User: What surface of the target, Peptidase M10 from Bacteroidota, does this 66-residue minibinder cover?

Target: MKPETVWYNDDPKLNFFRIEKYVTGNVSYVDGIGSNTGCFKLDNLMQTTTTAAHEYGHTIGLEHPHNTDIRGGLQCGIMYPRGTLCDAHLQYDPAASAAAHGGFLDPQHRKVCLSDIENLHLHKLDFNEHGFAQLGEFTSIYHDKDVEGS

Starting binder: QFASLLRSERFRTDLENMRERARLAGLSIEIRVEHDDERAQAAITVRRPQLRRSRLERVLARLARR

The two are predicted to dock like this:
């Protein structure tokens, strides 16, 4: 037994994401309301190019765009959720094979765009006396219970 | 298994998406991926990013050109 090899995070300045092969409930999850910690199922990371980047965006203050009907004049963006109404060449079709083109969840189309930067609202940040500003709120820590009991 | 994740082009691209957003925003970002094959565990750690005031004007100028 190797009790000293456990995963935990007690640094409030970190986002901490465990990666596990088997996850109860068979889906990736966060550790609680407002948490900056969570667990990714390995297959989710192996099958996409945007899952970690999208979820991390939420932890630094990005939300889904308010208007998710972008037909006729769309911009790309990594924060658009599945189900965004877009022109056919950008539409992810969940019934299509993994090699199919289209949609905002298709790795060829769901990518970082300038709107992802504009929505950080950097001009509204409060800079401290040293000239730095922090993005996001860090509201939780993660402890493996075995670490607490040792 | 988790070593396969570190070789995955899809995962590498995902991390590059995180870095590209940071670059465009003028942010310093540190992404660390750790694994322990004996425990079959891995983790992604990202230090909460900071922005220097001196970089803000350049970022805003870039956004204004769009």
């Amino acid at each position: 037994m190797k009790p000293e090899t456990v995963w935990y995070n007690d640094d409030p300045k970190l986002n901490f994401f465990r990666i596990e092969k088997y996850v109860t409930g068979n889906v990736s999850y966060v550790d609680g309301i407002g948490s900056n910690t969570g667990c990714f199922k390995l297959d989710n990371l192996m099958q996409t190019t945007t899952t970690a980047a999208h979820e991390y965006g939420h932890t630094i203050g990005l939300e889904h765009p308010h208007n998710t009907d972008i037909r006729g004049g769309l911009q790309c963006g990594i924060m658009y959720p599945r189900g965004t109404l877009c022109d056919a060449h950008l539409q992810y079709d969940p019934a299509a094979s993994a090699a199919a083109h289209g949609g905002f969840l298709d790795p060829q189309h769901r990518k970082v765009c300038l709107s992802d930067i504009e929505n950080l609202h950097l001009h509204k940040l409060d800079f401290n006396e040293h000239g730095f500003a922090q993005l996001g709120e860090f509201t939780s820590i993660y402890h493996d219970k075995d670490v607490e009991g040792s | 298994q988790f070593a396969s994740l570190l070789r995955s082009e899809r995962f590498r691209t995902d991390l590059e998406n995180m870095r590209e957003r940071a670059r465009l925003a003028g942010l310093s970002i540190e992404i660390r991926v750790e694994h322990d094959d004996e425990r079959a565990q891995a983790a992604i750690t990202v230090r909460r990013p900071q922005l220097r005031r001196s970089r803000l004007e350049r970022v805003l100028a870039r956004l204004a050109r769009r």

Advisor: It covers an exposed strand edge at target Asn15 to Ile19, a mostly helical stretch from Leu42 to Leu62, and a largely hydrophobic patch from Val112 to Phe138. The binder's second strand pairs with the edge, its second helix lies along the helical stretch, and its third strand and helix cover the patch.

The structures are predicted, and every effect on binding is a model's judgment of the interface, not a measurement. Each candidate is built on and compared with the reference, the best design so far.

User: What do Phe2Trp and Leu24Arg do to the starting binder?

Advisor: They give a large predicted loss. Binder Trp2 touches target Ile19 and Leu42, as phenylalanine does, but nearby binder Leu5 loses target Leu42, Leu45 and Met46. Arginine at binder position 24 gives up leucine's hydrophobic contact with target Ile117. Either mutation could be responsible.

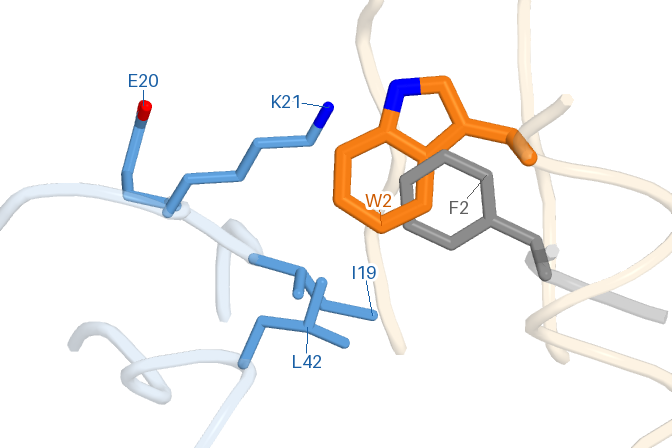
Phe2Trp beside target Ile19 and Leu42, with the old side chain gray, the new one orange and target residues blue. Throughout, dashed lines are the polar contacts of just the one model drawn; the text goes by what most predictions agree on, which may be fewer bonds.

User: How about Asp14Ser, Ala25Gln and Val46Ile?

Advisor: The predicted effect is strongly negative. In the binder's second helix, Asp14 hydrogen-bonds to the backbone of target Thr51, Ala52 and Ala53, apparently capping the start of a helix, where negative charge is welcome. Serine loses those bonds. Binder Gln25 shifts from target Ile117 to Val112, and binder Ile46 adds target Phe17, so the lost cap is only one possible cause.

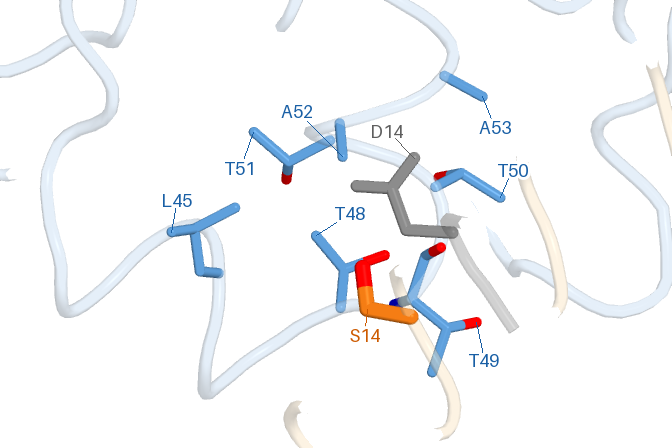
Asp14Ser with target Thr49 through Ala53.

User: And Arg10Glu, Leu24Phe and Asp36Glu?

Advisor: This candidate is computed to be very unfavorable. Reversing the charge at binder position 10 trades target Gln47 and Thr49 for Met46. Binder Phe24 adds target Val112 and binder Glu36 settles against target Trp7, but binder Arg21 loses its hydrogen bond to target Ala53. The second helix may sit less well.

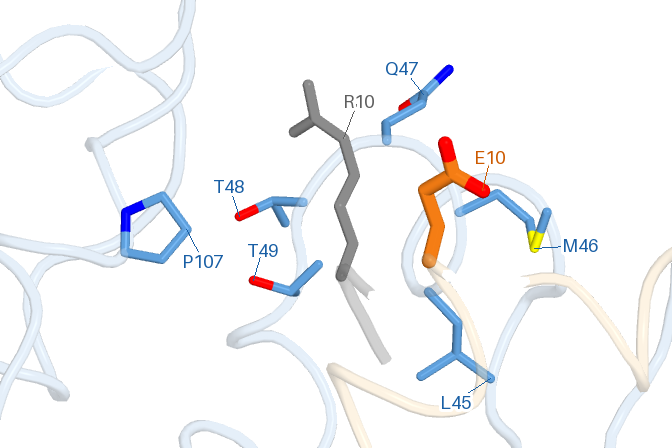
Arg10Glu near target Met46, Gln47 and Thr49.

User: What happens with Asp36Gly, Ile44Val and Arg48Gln?

Advisor: They make a much poorer predicted binder, so the start remains the reference. Valine at binder position 44 loses the backbone pairing with target Phe17 and the contact with Ile19. Glutamine at loop position 48 loses the backbone bond to target Lys13, while position 36 still only grazes target Trp7. Together, this suggests a loosened strand pairing.

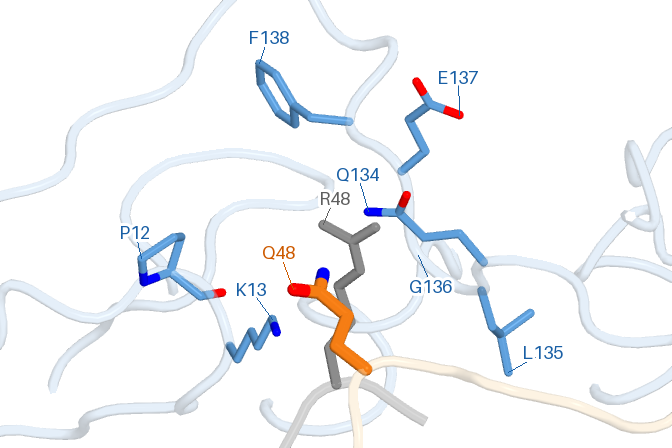
Arg48Gln among target Lys13, Gln134 and Phe138.

User: What about Arg21Phe, Gln41Arg and Pro49Ala?

Advisor: This is a predicted gain, and all three mutations enter the reference. Binder Phe21 gives up arginine's hydrogen bond to target Ala53, but keeps target Leu62 and Val112 and adds neighbors including Tyr56, Ile60, Ile78 and Ile117. Such a nonpolar pocket plausibly suits a ring better than a charge. Binder Arg41 touches target Trp7 without glutamine's hydrogen bond, and binder Ala49 keeps the backbone bond to target Leu135 but leaves Ile60. No mutation's share is isolated.

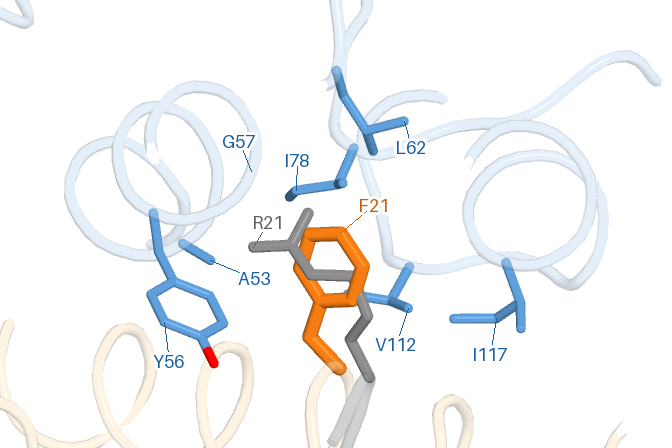
Arg21Phe among target Tyr56, Leu62, Ile78, Val112 and Ile117.

User: On that reference, what do Gln1Tyr, Ala25Pro and Leu51Pro do?

Advisor: The predicted loss is large. Binder Leu51 lies against target Leu122 and Phe127 and pairs with the backbone of Ala133. Proline, which has no backbone amide hydrogen, loses all of this. Binder Pro25 reaches target Leu122 but may strain its own helix. A new hydrogen bond from binder Tyr1 to target Lys21 does not compensate.

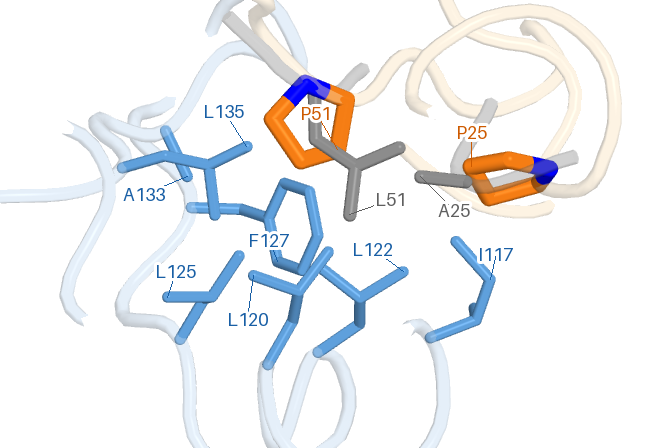
Leu51Pro and Ala25Pro with target Ile117, Leu122, Phe127 and Ala133.

User: How do Leu5Ile, Asp14Met and Ala42Leu fare?

Advisor: They are computed to be unfavorable. Binder Met14 touches target Leu45 and Ala52 but cannot replace aspartate's capping bonds. In the first helix, binder Ile5 retains only target Leu42, while the leucine at binder position 42 preserves pairing with target Ile19. Both the missing cap and the reduced helix packing may matter.

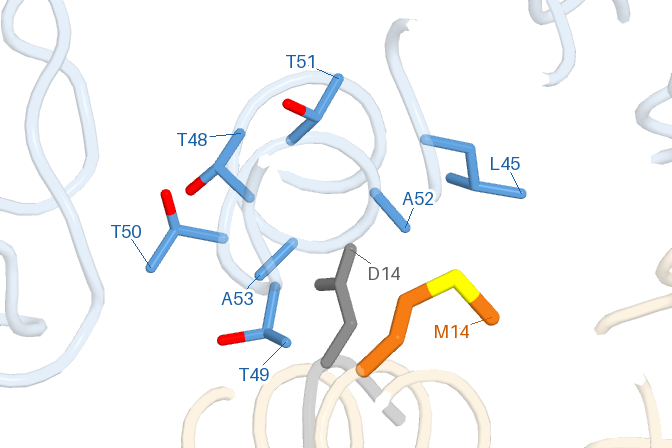
Asp14Met beside target Leu45 and Thr51 through Ala53.

User: What of Thr45Leu with Gln50Arg?

Advisor: The predicted effect is neutral, and the reference stands. Binder position 45 still rests on target Phe16, and position 50 on target Phe132. These strand sites seem to tolerate different chemistry.

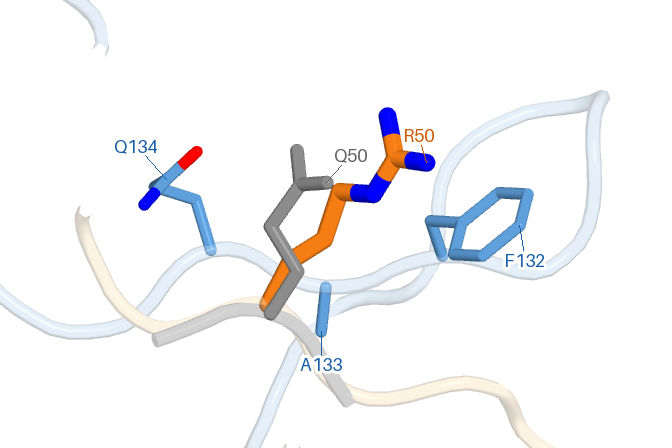
Gln50Arg alongside target Phe132, Ala133 and Gln134.

User: And Glu34Met, Arg52Met and Leu63Val?

Advisor: Predicted binding is about the same, so none is kept. Binder Met34 sits closer against target Trp7, and binder Met52 retains target Phe132. In the binder's third helix, the shorter Val63 loses target Leu114, which binder Arg62 picks up. These shifts may cancel or simply matter little.

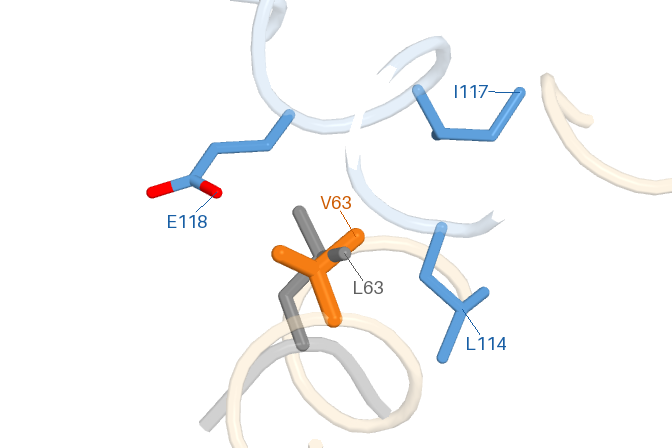
Leu63Val near target Leu114, Ile117 and Glu118.

User: What comes of Phe11His and Leu51Ala?

Advisor: The result is a poorer predicted binder. Binder Ala51 keeps the backbone bond to target Ala133 but is too short for Leu122 and Phe127. The binder's more polar His11 only brushes target Leu45, where phenylalanine sits snugly. Lost hydrophobic packing at either site could explain it.

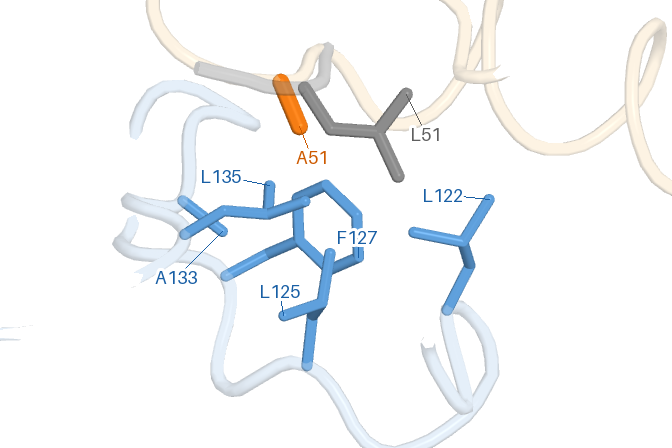
Leu51Ala with target Leu122, Phe127 and Ala133.

User: How about Ser8Thr with Val46Ile?

Advisor: The pair is computed to be neutral and is not carried forward. Binder Thr8 stays against target Met46. Binder Ile46 keeps valine's backbone pairing with target Asn15 and also reaches Phe17 and Tyr56, but those added contacts bring no evident benefit.

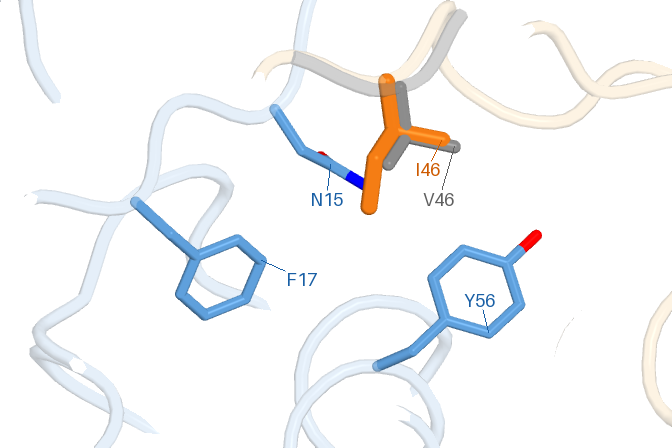
Val46Ile beside target Asn15, Phe17 and Tyr56.

User: What do Asp14Ala and Gln50Asn do?

Advisor: Their predicted effect is negative. Binder Ala14 touches only target Thr49 and makes none of the capping bonds, whereas binder Asn50 keeps target Phe132 and adds Ala133. Serine, methionine and alanine at position 14 all appear in predicted losses, which points to the aspartate, although it is never mutated alone.

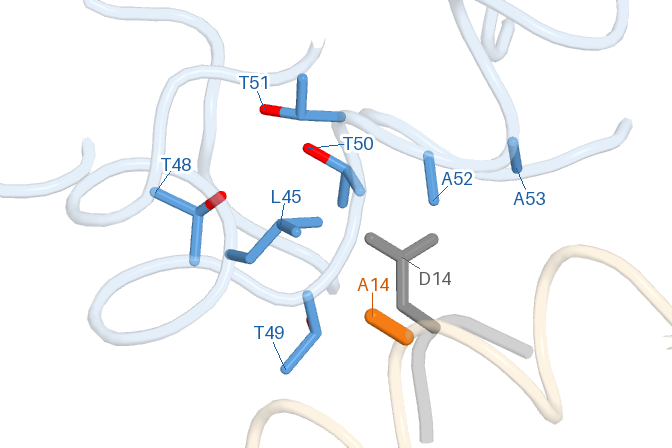
Asp14Ala next to target Thr49 through Ala53.

User: And Thr13Ile with Leu27Met?

Advisor: There is no clear predicted change, so the reference stays. Binder Ile13 meets target Thr49 just as threonine does. In the loop after the second helix, binder Met27 replaces leucine against target Leu135, one hydrophobic side chain apparently standing in for another.

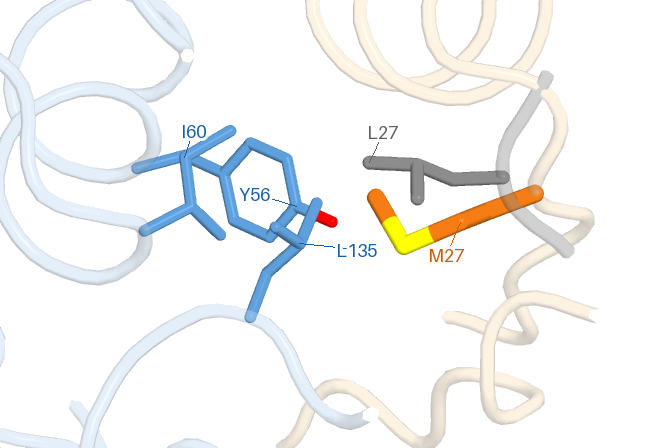
Leu27Met near target Tyr56, Ile60 and Leu135.

User: What about Met18Ile, Leu24Arg and Arg39Ala?

Advisor: They bring a predicted loss. Binder Ile18 keeps target Ala52, Ala53 and Tyr56. Binder Arg24 retains target Ile117 this time and hydrogen-bonds to the backbone of Val112. Binder Ala39 lets go of target Lys2, and elsewhere binder Leu56 loses target Leu122 and Phe127. The contacts single out no cause.

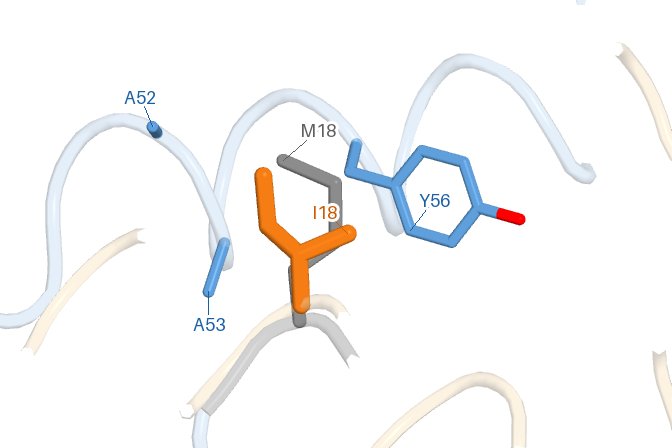
Met18Ile with target Ala52, Ala53 and Tyr56.

User: How do Val46Trp and Leu51Phe fare?

Advisor: They are computed to be favorable, and both join the reference. Binder Trp46 keeps the backbone pairing with target Asn15 and spreads its ring across Asn15, Phe17, Tyr56 and Thr59, bridging the target's strand and helix. Binder Phe51 keeps leucine's contacts and adds target Leu125. Fuller packing with intact strand pairing is a plausible reason, at either site or both.

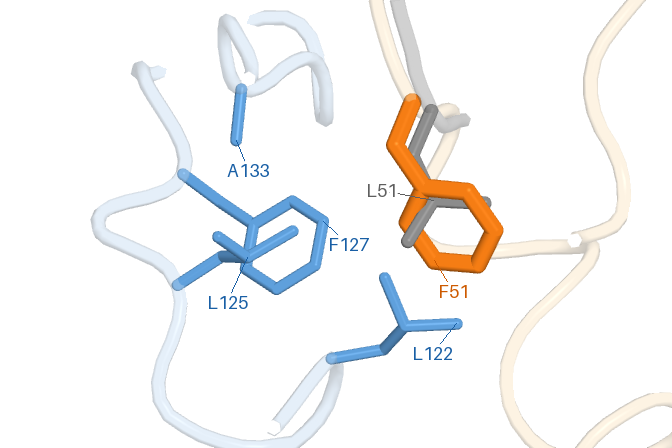
Leu51Phe among target Leu122, Leu125, Phe127 and Ala133.

User: What happens with Leu24Gln, Glu34Arg and Arg66Gln?

Advisor: The predicted effect is neutral, and none is adopted. Binder Gln24 still touches target Val112 and Ile117, so leucine seems dispensable there. Binder Arg34 only skims the surface around target Trp7, and the binder's terminal Gln66 remains on target Leu114.

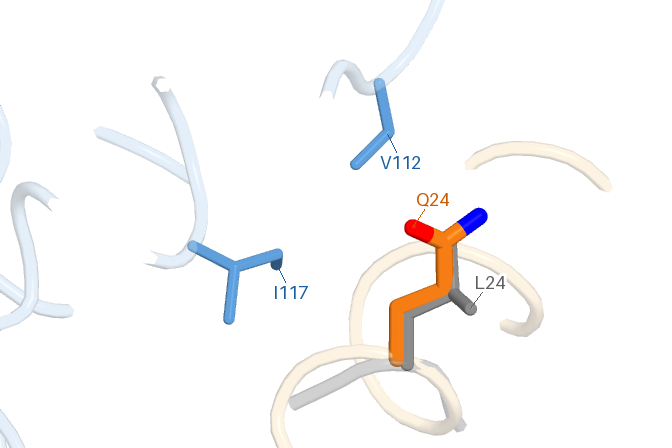
Leu24Gln beside target Val112 and Ile117.

User: And Phe51Leu with Arg53Ala?

Advisor: This is a comparable predicted binder, leaving the reference unchanged. Binder Leu51 gives up target Leu125 but holds Leu122 and Phe127. Binder Ala53 keeps target Phe127 and the backbone bond to Gly131. That suggests binder Trp46 supplies most of the earlier predicted gain, though Arg53Ala prevents a clean comparison.

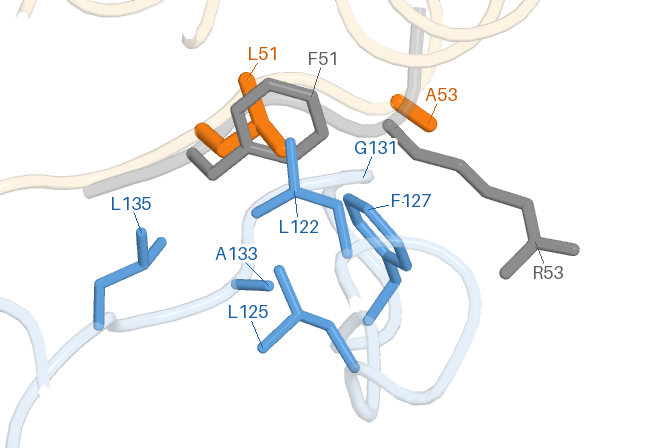
Phe51Leu and Arg53Ala with target Leu122, Leu125, Phe127 and Gly131.

User: Which design is best overall?

Advisor: The best predicted binder carries Arg21Phe, Gln41Arg, Val46Trp, Pro49Ala and Leu51Phe. It is a predicted gain over the start, and its interface is modelled with confidence.

Its sequence: QFASLLRSERFRTDLENMREFARLAGLSIEIRVEHDDERARAAITWRRAQFRRSRLERVLARLARR

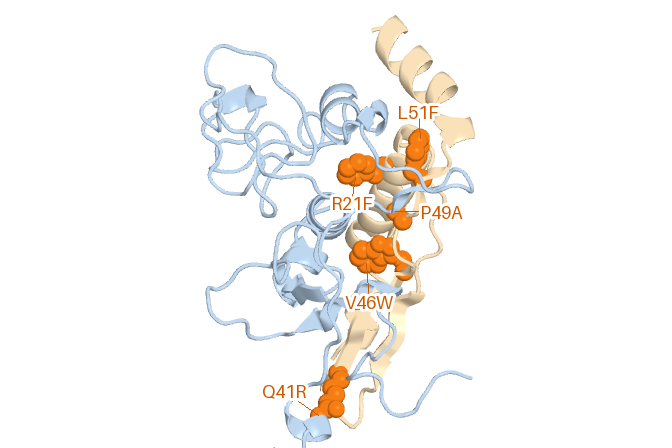
The whole final complex, with the target pale blue, the binder pale orange and side chains that differ from the start as orange spheres.

User: So what does this target want from a binder?

Advisor: The predictions favor hydrophobic packing built around hydrogen bonds to the target's backbone. On the binder's second helix, they favor aspartate at 14 to cap target Thr51 to Ala53, and phenylalanine at 21 for the pocket lined by target Tyr56, Ile60 and Leu62. On the strands, they favor tryptophan at 46 against target Phe17 and Tyr56, and leucine or phenylalanine at 51 against target Leu122 and Phe127. Binder positions 8, 13, 27, 34, 45, 52, 53, 63 and 66 appear more forgiving.

Because the mutations come in groups, the cautions are inferences too. The predictions favor keeping the binder's Leu5 and Phe11 packed and its backbone paired from position 42 to 53. They weigh against replacing binder Asp14, shrinking position 51 to alanine, placing arginine at 24, or putting proline into the helix at 25 or the strand at 51.